Reshaping a nanobody against a Terrisporobacter helix-turn-helix protein

The surface this nanobody covers is a patch of aromatic and aliphatic side chains, supplied by helices and their adjoining loops and bordered by charged residues. It belongs to a helix-turn-helix domain-containing protein from Terrisporobacter. All structures and binding effects described here are predictions drawn from modelled interfaces, and none has been measured.

Target sequence: MKNNLKALRSKFDFTQQDIADYIGISKTTYQYKEAGEKQFKVNEAKKISELFNMTIDDIFFGEQVIFK

Starting nanobody, 117 residues: QVQLQESGGGLVQAGGSLRLSCKASGILVSRLLMTWYRQAPGKERELVALIVVDGETWTVDSVKGRFTISRDNVQNTVYLEMNNLKPEDTAVYYCNAIDTSLGLDYWGQGTQVTVSS

Predicted complex (target, then binder):
Amino acid sequence: MKNNLKALRSKFDFTQQDIADYIGISKTTYQYKEAGEKQFKVNEAKKISELFNMTIDDIFFGEQVIFK
Amino acid sequence: QVQLQESGGGLVQAGGSLRLSCKASGILVSRLLMTWYRQAPGKERELVALIVVDGETWTVDSVKGRFTISRDNVQNTVYLEMNNLKPEDTAVYYCNAIDTSLGLDYWGQGTQVTVSS
Repeated sequence: MKNNLKALRSKFDFTQQDIADYIGISKTTYQYKEAGEKQFKVNEAKKISELFNMTIDDIFFGEQVIFK
Repeated sequence: QVQLQESGGGLVQAGGSLRLSCKASGILVSRLLMTWYRQAPGKERELVALIVVDGETWTVDSVKGRFTISRDNVQNTVYLEMNNLKPEDTAVYYCNAIDTSLGLDYWGQGTQVTVSS
């Protein structure tokens, strides 16, 4: 299931390493989770929610957001 | 009109300290994700520090323990307090504000920090 995390990260000039470091996981693990191949833990999703000031629903389960 | 204006940069010797300021208008620093980036000559711009809407702060490992981000909601200003500066901290430092609800971000003009050995 596609989520909005890649779009948010790319729009605001965060690298995958930046977000991985922020939530405390390896870049490789982050890449799998961003791609939807692994799930984020609850504490990781909460940190991402706080980072972007968006609900977990909007980031991970909401309508796809397209930025230009 | 949104504007971010950085100040406080300059020339400092290694081991010294500086405090950068980012004065905002047209937005409230308390309501947006506020970040500091830096760009050294010949390098890509890199994230340095951030403060989220709820007030939690974070800094990259290379400056952890040396740099502190904070904000003053009355003055509508974000700060980057830089201690124990090293020549590798030499860069133009940029303030950035991110409004994820509108899909917009705002950048300041940058302030030069030069650390001599």

Residues are numbered sequentially along each chain, without an antibody numbering scheme. At the outset, binder Leu33 in CDR1 and Leu50 in CDR2 lie against target Phe14 and Leu51, while binder Trp58 covers target Asp21 and Tyr22. From CDR3, Ile98, Thr100 and Asp105 gather around target Phe12. Each variant is made from, and compared with, the template, meaning the best design so far.

1. Bearing the replacements Val52 to Ile and Thr100 to Ala, the binder is predicted to bind the target much more strongly. In CDR2, Ile52 keeps valine's contacts with target Glu50 and Leu51. In CDR3, Ala100 still meets target Phe12, Phe52 and Met54, but lacks threonine's hydrogen bond to the Phe52 backbone. Binder Tyr37 also loses a backbone hydrogen bond to target Asp13. Better nonpolar fit may outweigh these losses, although neither replacement can be credited alone. This variant becomes the template.

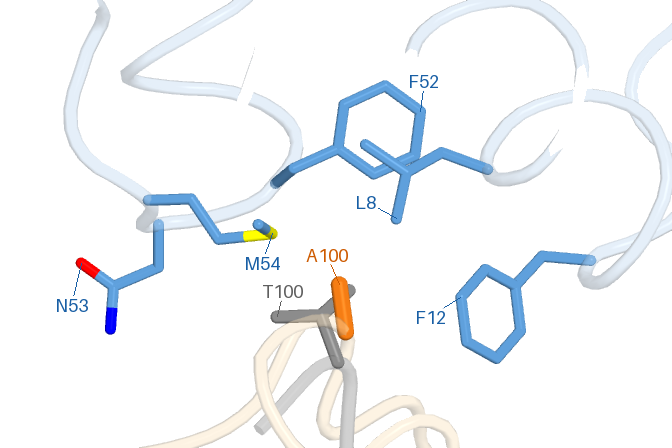
Thr100 to Ala beside target Phe12, Phe52 and Met54, with the old side chain gray, the new one orange and target residues blue. Throughout, dashed lines are the polar contacts of just the one model drawn; the text follows the consensus of the predictions, so the two can differ.

2. Ile98 to Tyr: a much worse binder, by prediction. Isoleucine at this CDR3 position bridges target Phe12 and Phe14, whereas tyrosine meets Lys11 and Phe12. The pose shifts, separating binder Leu33 from target Phe14 and binder Ala100 from target Phe12. The ring probably fits poorly here, and a new salt bridge from binder Asp105 to target Lys11 does not compensate. Ile98 stays.

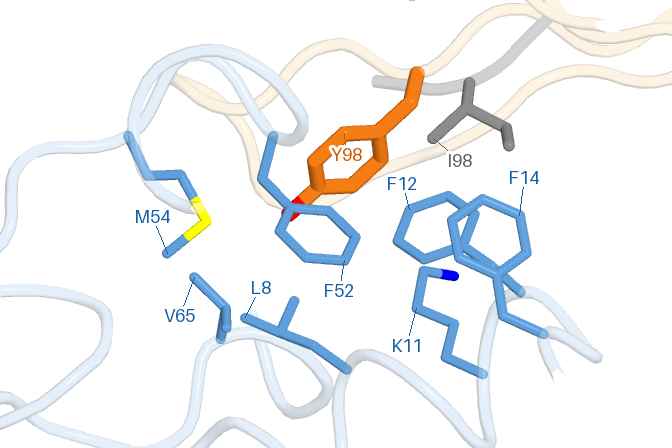
Ile98 to Tyr, with target Lys11, Phe12 and Phe14.

3. The Ala100 to Met variant's affinity is estimated to be far lower than the template's. Methionine keeps alanine's partners, target Phe12, Phe52 and Met54, and also reaches Leu8, while binder Tyr37 loses touch with target Asp13. The site appears to have little room to spare, so extra hydrophobic contact may come at the price of crowding. Ala100 is retained.

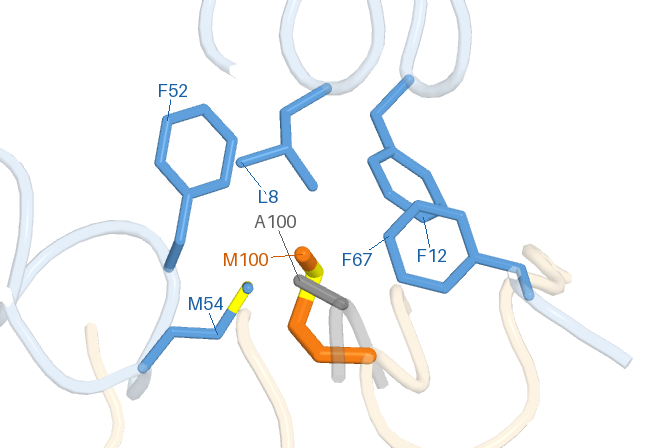
Ala100 to Met among target Leu8, Phe12, Phe52 and Met54.

4. With Ile98 changed to Met, the binder is expected to bind much less strongly. The unbranched side chain keeps target Phe12 but loses Phe14, and binder Asp105 trades its contact with target Phe12 for a salt bridge to Lys11. As with tyrosine, failure to reach both phenylalanines is a likely cause. The template is unchanged.

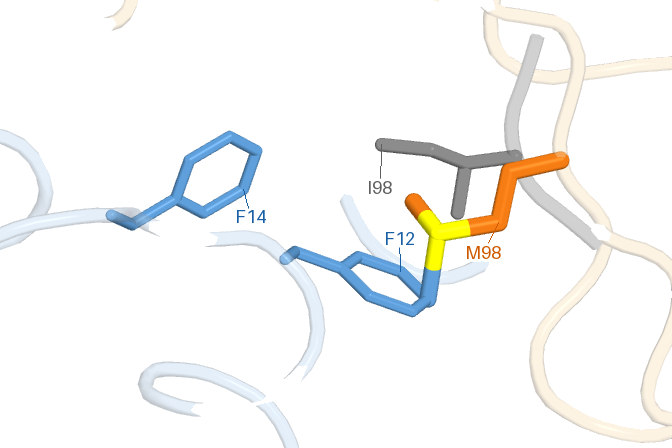
Ile98 to Met next to target Phe12 and Phe14.

5. Ile98 to Leu: a much weaker binder in the model. Leucine has the same atoms as isoleucine but branches farther from the backbone, and it too holds target Phe12 while losing Phe14. Shape, beyond hydrophobicity alone, seems to decide whether this position spans the two rings. Isoleucine remains.

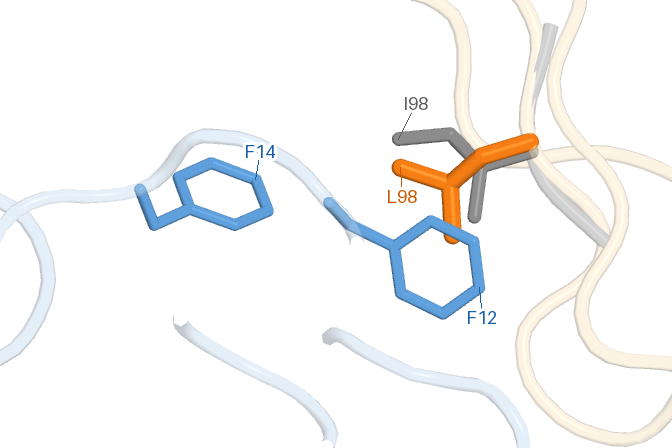
Ile98 to Leu, shown with target Phe12 and Phe14.

6. The affinity of the Gly103 to Leu variant is estimated to exceed the template's. Glycine at this CDR3 position only grazes target Lys11, Phe12 and Phe67, and leucine makes similarly faint contact with Leu8, Lys11 and Phe12. These contacts do not explain the gain, although a side chain here could add nonpolar cover or restrict the loop's flexibility. Leu103 is carried into the template.

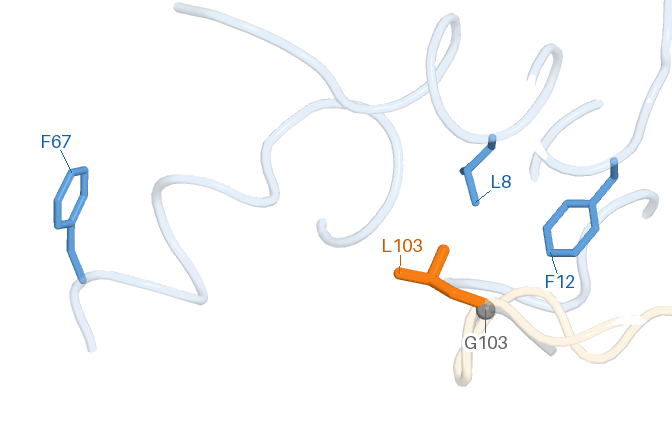
Gly103 to Leu near target Leu8, Phe12 and Phe67.

7. Carrying Trp58 to Val and Asp99 to Ile, the binder is predicted to bind far less strongly. Tryptophan in CDR2 covers target Asp21 and Tyr22, while valine reaches only Tyr22, to which binder Glu56 gains a hydrogen bond. Position 99 in CDR3 hardly meets target Phe12 in either form. Losing the broad indole surface is the likelier cause, but the pair does not separate the effects. Neither replacement is kept.

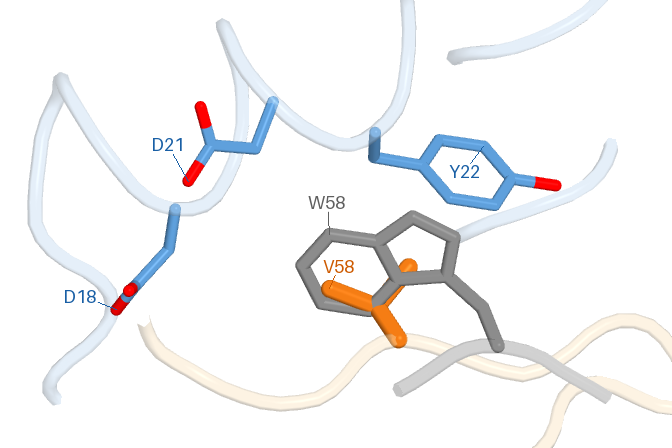
Trp58 to Val beside target Asp18, Asp21 and Tyr22.

8. Leu33 to Tyr with Leu50 to Ser: a far poorer binder, as computed. Both leucines rest against target Phe14 and Leu51 in the template. The variant cannot be placed reliably on the target, so its contacts are unknown. A bulky ring could crowd this patch and a small polar serine could leave it uncovered, and either might be responsible. The template stands.

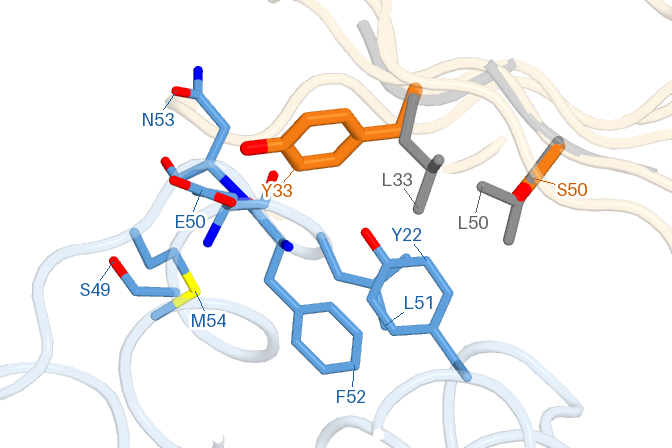
Leu33 to Tyr and Leu50 to Ser, laid onto the earlier design's pose near target Tyr22, Leu51 and Phe52.

9. The variant with Ala100 to Val and Asp105 to Glu has an estimated affinity far below the template's. Valine meets target Phe12, Phe52 and Met54, as alanine does. Glu105 still touches target Phe12 but brings its negative charge near Asp13. In the binder's framework, Arg45 loses its salt bridge to target Asp13, and Tyr37 its hydrogen bond to the Phe12 backbone. Crowding, repulsion or both may be at work, and both replacements are dropped.

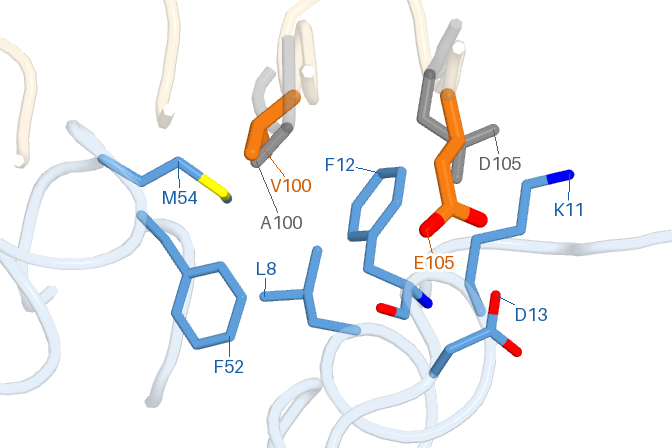
Ala100 to Val and Asp105 to Glu, with target Phe12, Asp13, Phe52 and Met54.

10. Bearing Asp99 to Glu, the binder is predicted to bind with about the same strength. Both acidic side chains only brush target Phe12, so lengthening this one probably changes little at the interface. The template keeps Asp99.

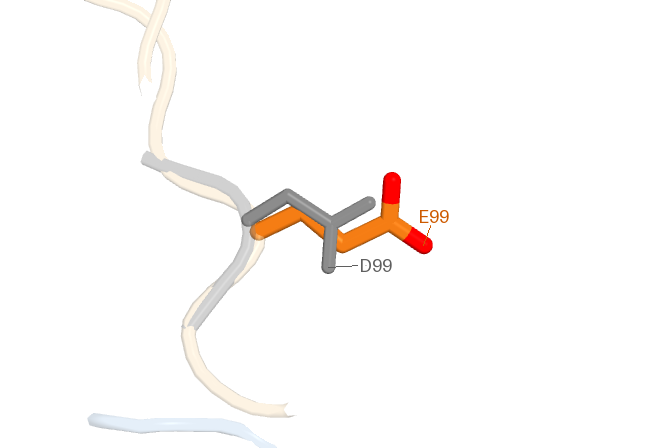
Asp99 to Glu, with no target residue close enough to be drawn.

11. Leu50 to Trp: a better binder, by prediction. Tryptophan preserves leucine's contacts with target Phe14 and Leu51 and extends to Tyr22. Binder Glu56 also settles against that tyrosine and forms a hydrogen bond with it. The broad indole appears to suit this wide, largely aromatic surface, and Trp50 enters the template.

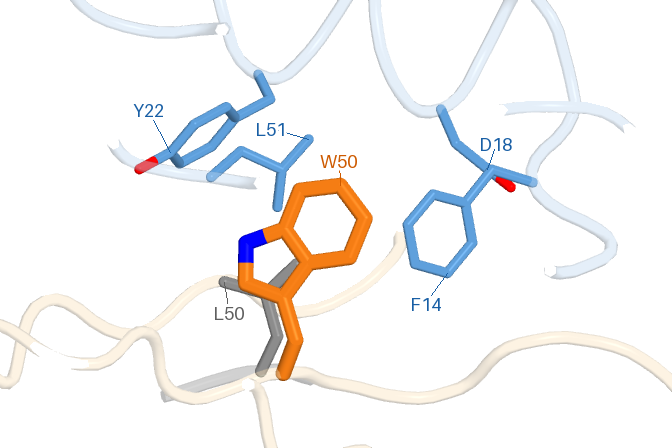
Leu50 to Trp among target Phe14, Tyr22 and Leu51.

12. The Trp50 to Tyr variant's affinity is estimated to be much lower than the template's. Tyrosine touches the same target residues, Phe14, Tyr22 and Leu51, but binder Leu33 and Ile98 both lose Phe14. An aromatic ring is thus not sufficient. Tyrosine's shape or hydroxyl group may disturb neighboring packing in a way that leucine and tryptophan do not. Trp50 stays.

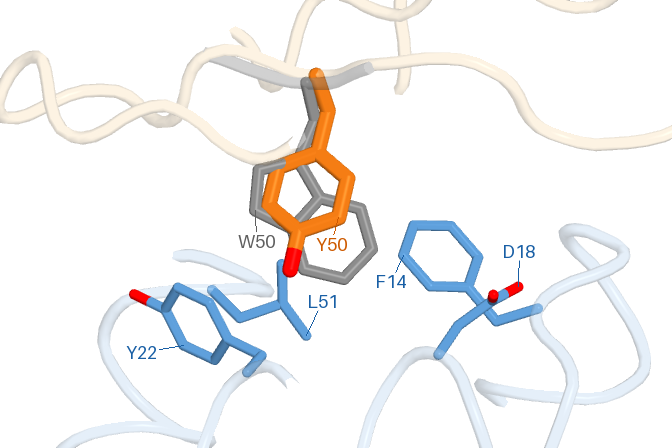
Trp50 to Tyr, with target Phe14, Tyr22 and Leu51.

13. With Leu33 to Tyr and Trp58 to Lys, the binder is expected to bind much less strongly. In the template, Leu33 contacts target Phe14 and Leu51, and Trp58 now lies against target Asp18 and Tyr22. The model finds no dependable arrangement for the variant. Tyr33 is shared with variant 8, which makes it suspect, but each time it accompanies another drastic change. Neither replacement is adopted.

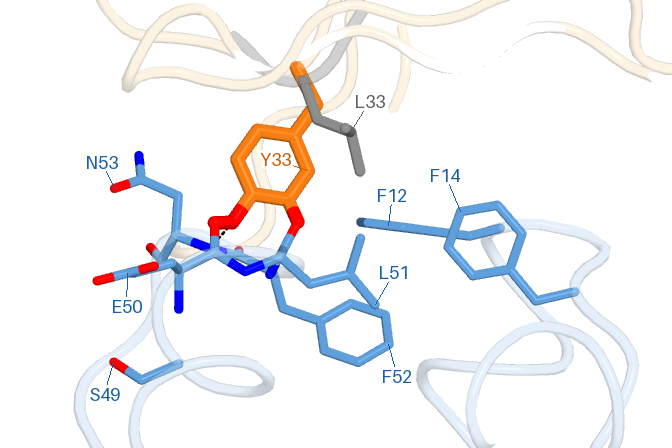
Leu33 to Tyr near target Phe14, Leu51 and Phe52.

14. Ile52 to Leu: a weaker binder in the model. Both isomers contact target Glu50 and Leu51, but with leucine, binder Glu56 loses its packing and hydrogen bond with target Tyr22. Moving the branch point may subtly reposition this part of CDR2. Ile52 is retained.

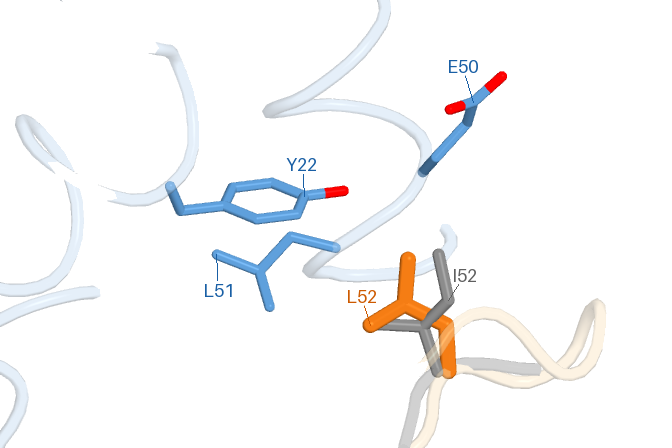
Ile52 to Leu beside target Tyr22, Glu50 and Leu51.

15. The variant with Ala100 to Lys and Leu103 to Arg is estimated to have far lower affinity than the template. There, Ala100 sits against target Phe12, Phe52 and Met54, and Leu103 has come to rest on target Val65 and Phe67. No trustworthy complex emerges for the variant. Long, charged side chains plausibly suit neither nonpolar site, although their separate effects are unknown. Both are discarded.

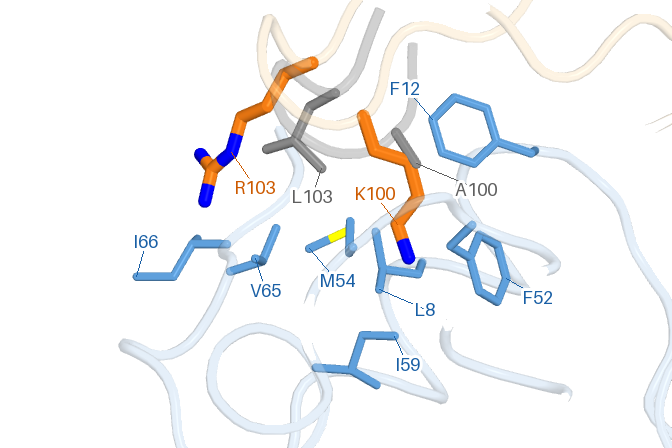
Ala100 to Lys and Leu103 to Arg, laid onto the earlier design's pose near target Phe12, Phe52, Met54 and Val65.

16. Bearing Trp50 to Leu and Asp105 to Ser, the binder is predicted to bind less strongly. Leu50 keeps target Phe14 and Leu51 but gives up Tyr22, against which binder Glu56 also stops packing. Serine touches target Phe12, as aspartate does. Undoing the gain of variant 11 could account for the decline, leaving serine's contribution uncertain. The template is unchanged.

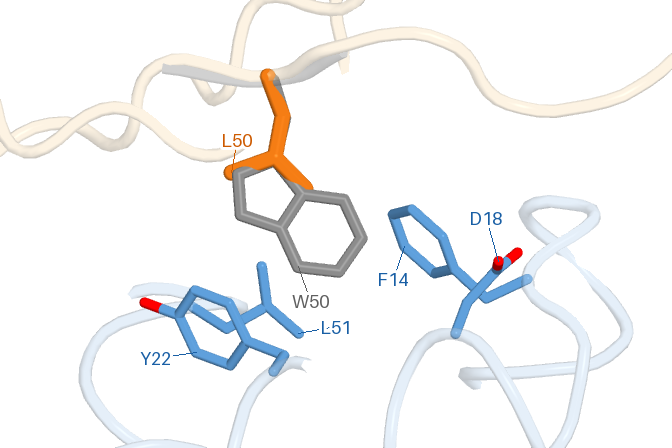
Trp50 to Leu, shown with target Phe14, Tyr22 and Leu51.

17. Ala100 to Ile: a much worse binder, as computed. Isoleucine keeps target Phe12 and Met54 but loses Phe52. Like methionine, it is hydrophobic yet probably too large to sit as alanine does. Ala100 remains.

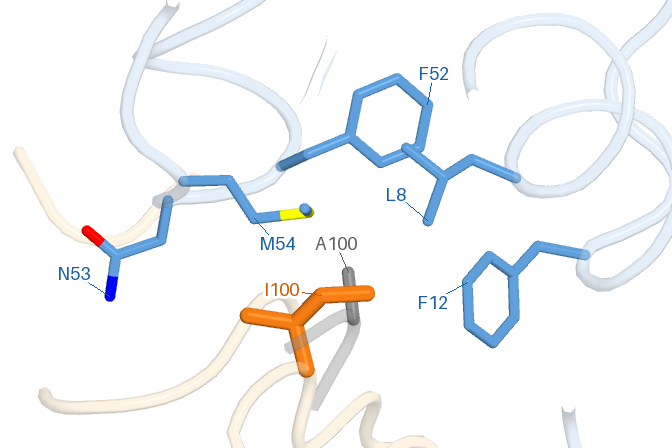
Ala100 to Ile among target Phe12, Phe52 and Met54.

The best design overall is variant 11, which differs from the start by Leu50 to Trp, Val52 to Ile, Thr100 to Ala and Gly103 to Leu. Its interface is modelled with confidence, and it is predicted to bind far more strongly than the starting nanobody.

Final sequence: QVQLQESGGGLVQAGGSLRLSCKASGILVSRLLMTWYRQAPGKERELVAWIIVDGETWTVDSVKGRFTISRDNVQNTVYLEMNNLKPEDTAVYYCNAIDASLLLDYWGQGTQVTVSS

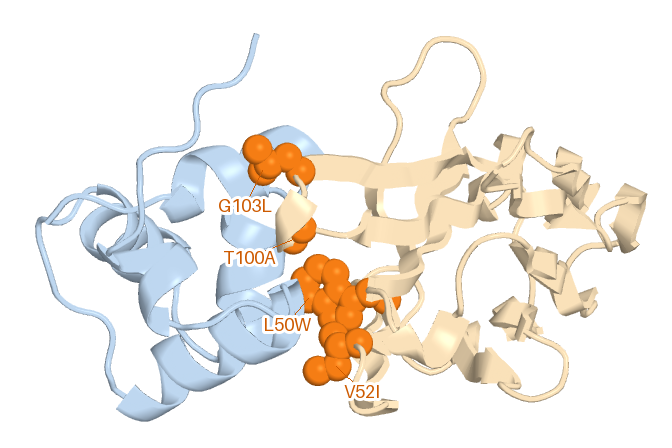
The whole final complex, with the target pale blue, the binder pale orange and the side chains that differ from the start as orange spheres.

For this target, the predictions favor closely fitted nonpolar side chains around its Phe12, Phe14, Tyr22 and Leu51. On the binder, they prefer isoleucine at 98 to span both phenylalanines, and tryptophan at 50 to cover Phe14, Tyr22 and Leu51. Alanine suits position 100, facing target Phe12, Phe52 and Met54. Isoleucine is preferred to leucine at 52, and leucine to glycine at 103, beside target Val65 and Phe67. Binder Leu33 and Trp58 appear worth keeping, although they are replaced only in combinations, while position 99 accepts either acidic residue.

The predictions also suggest preserving the polar rim, where binder Tyr37 bonds to the backbone of target Phe12, binder Arg45 pairs with target Asp13, and binder Glu56 engages target Tyr22 and Lys47. They disfavor bulk at 100, tyrosine at 50 and changes that break contact with target Phe14. More tentatively, they argue against tyrosine at 33, charge at 100 or 103, and a longer acidic side chain at 105, close to target Asp13.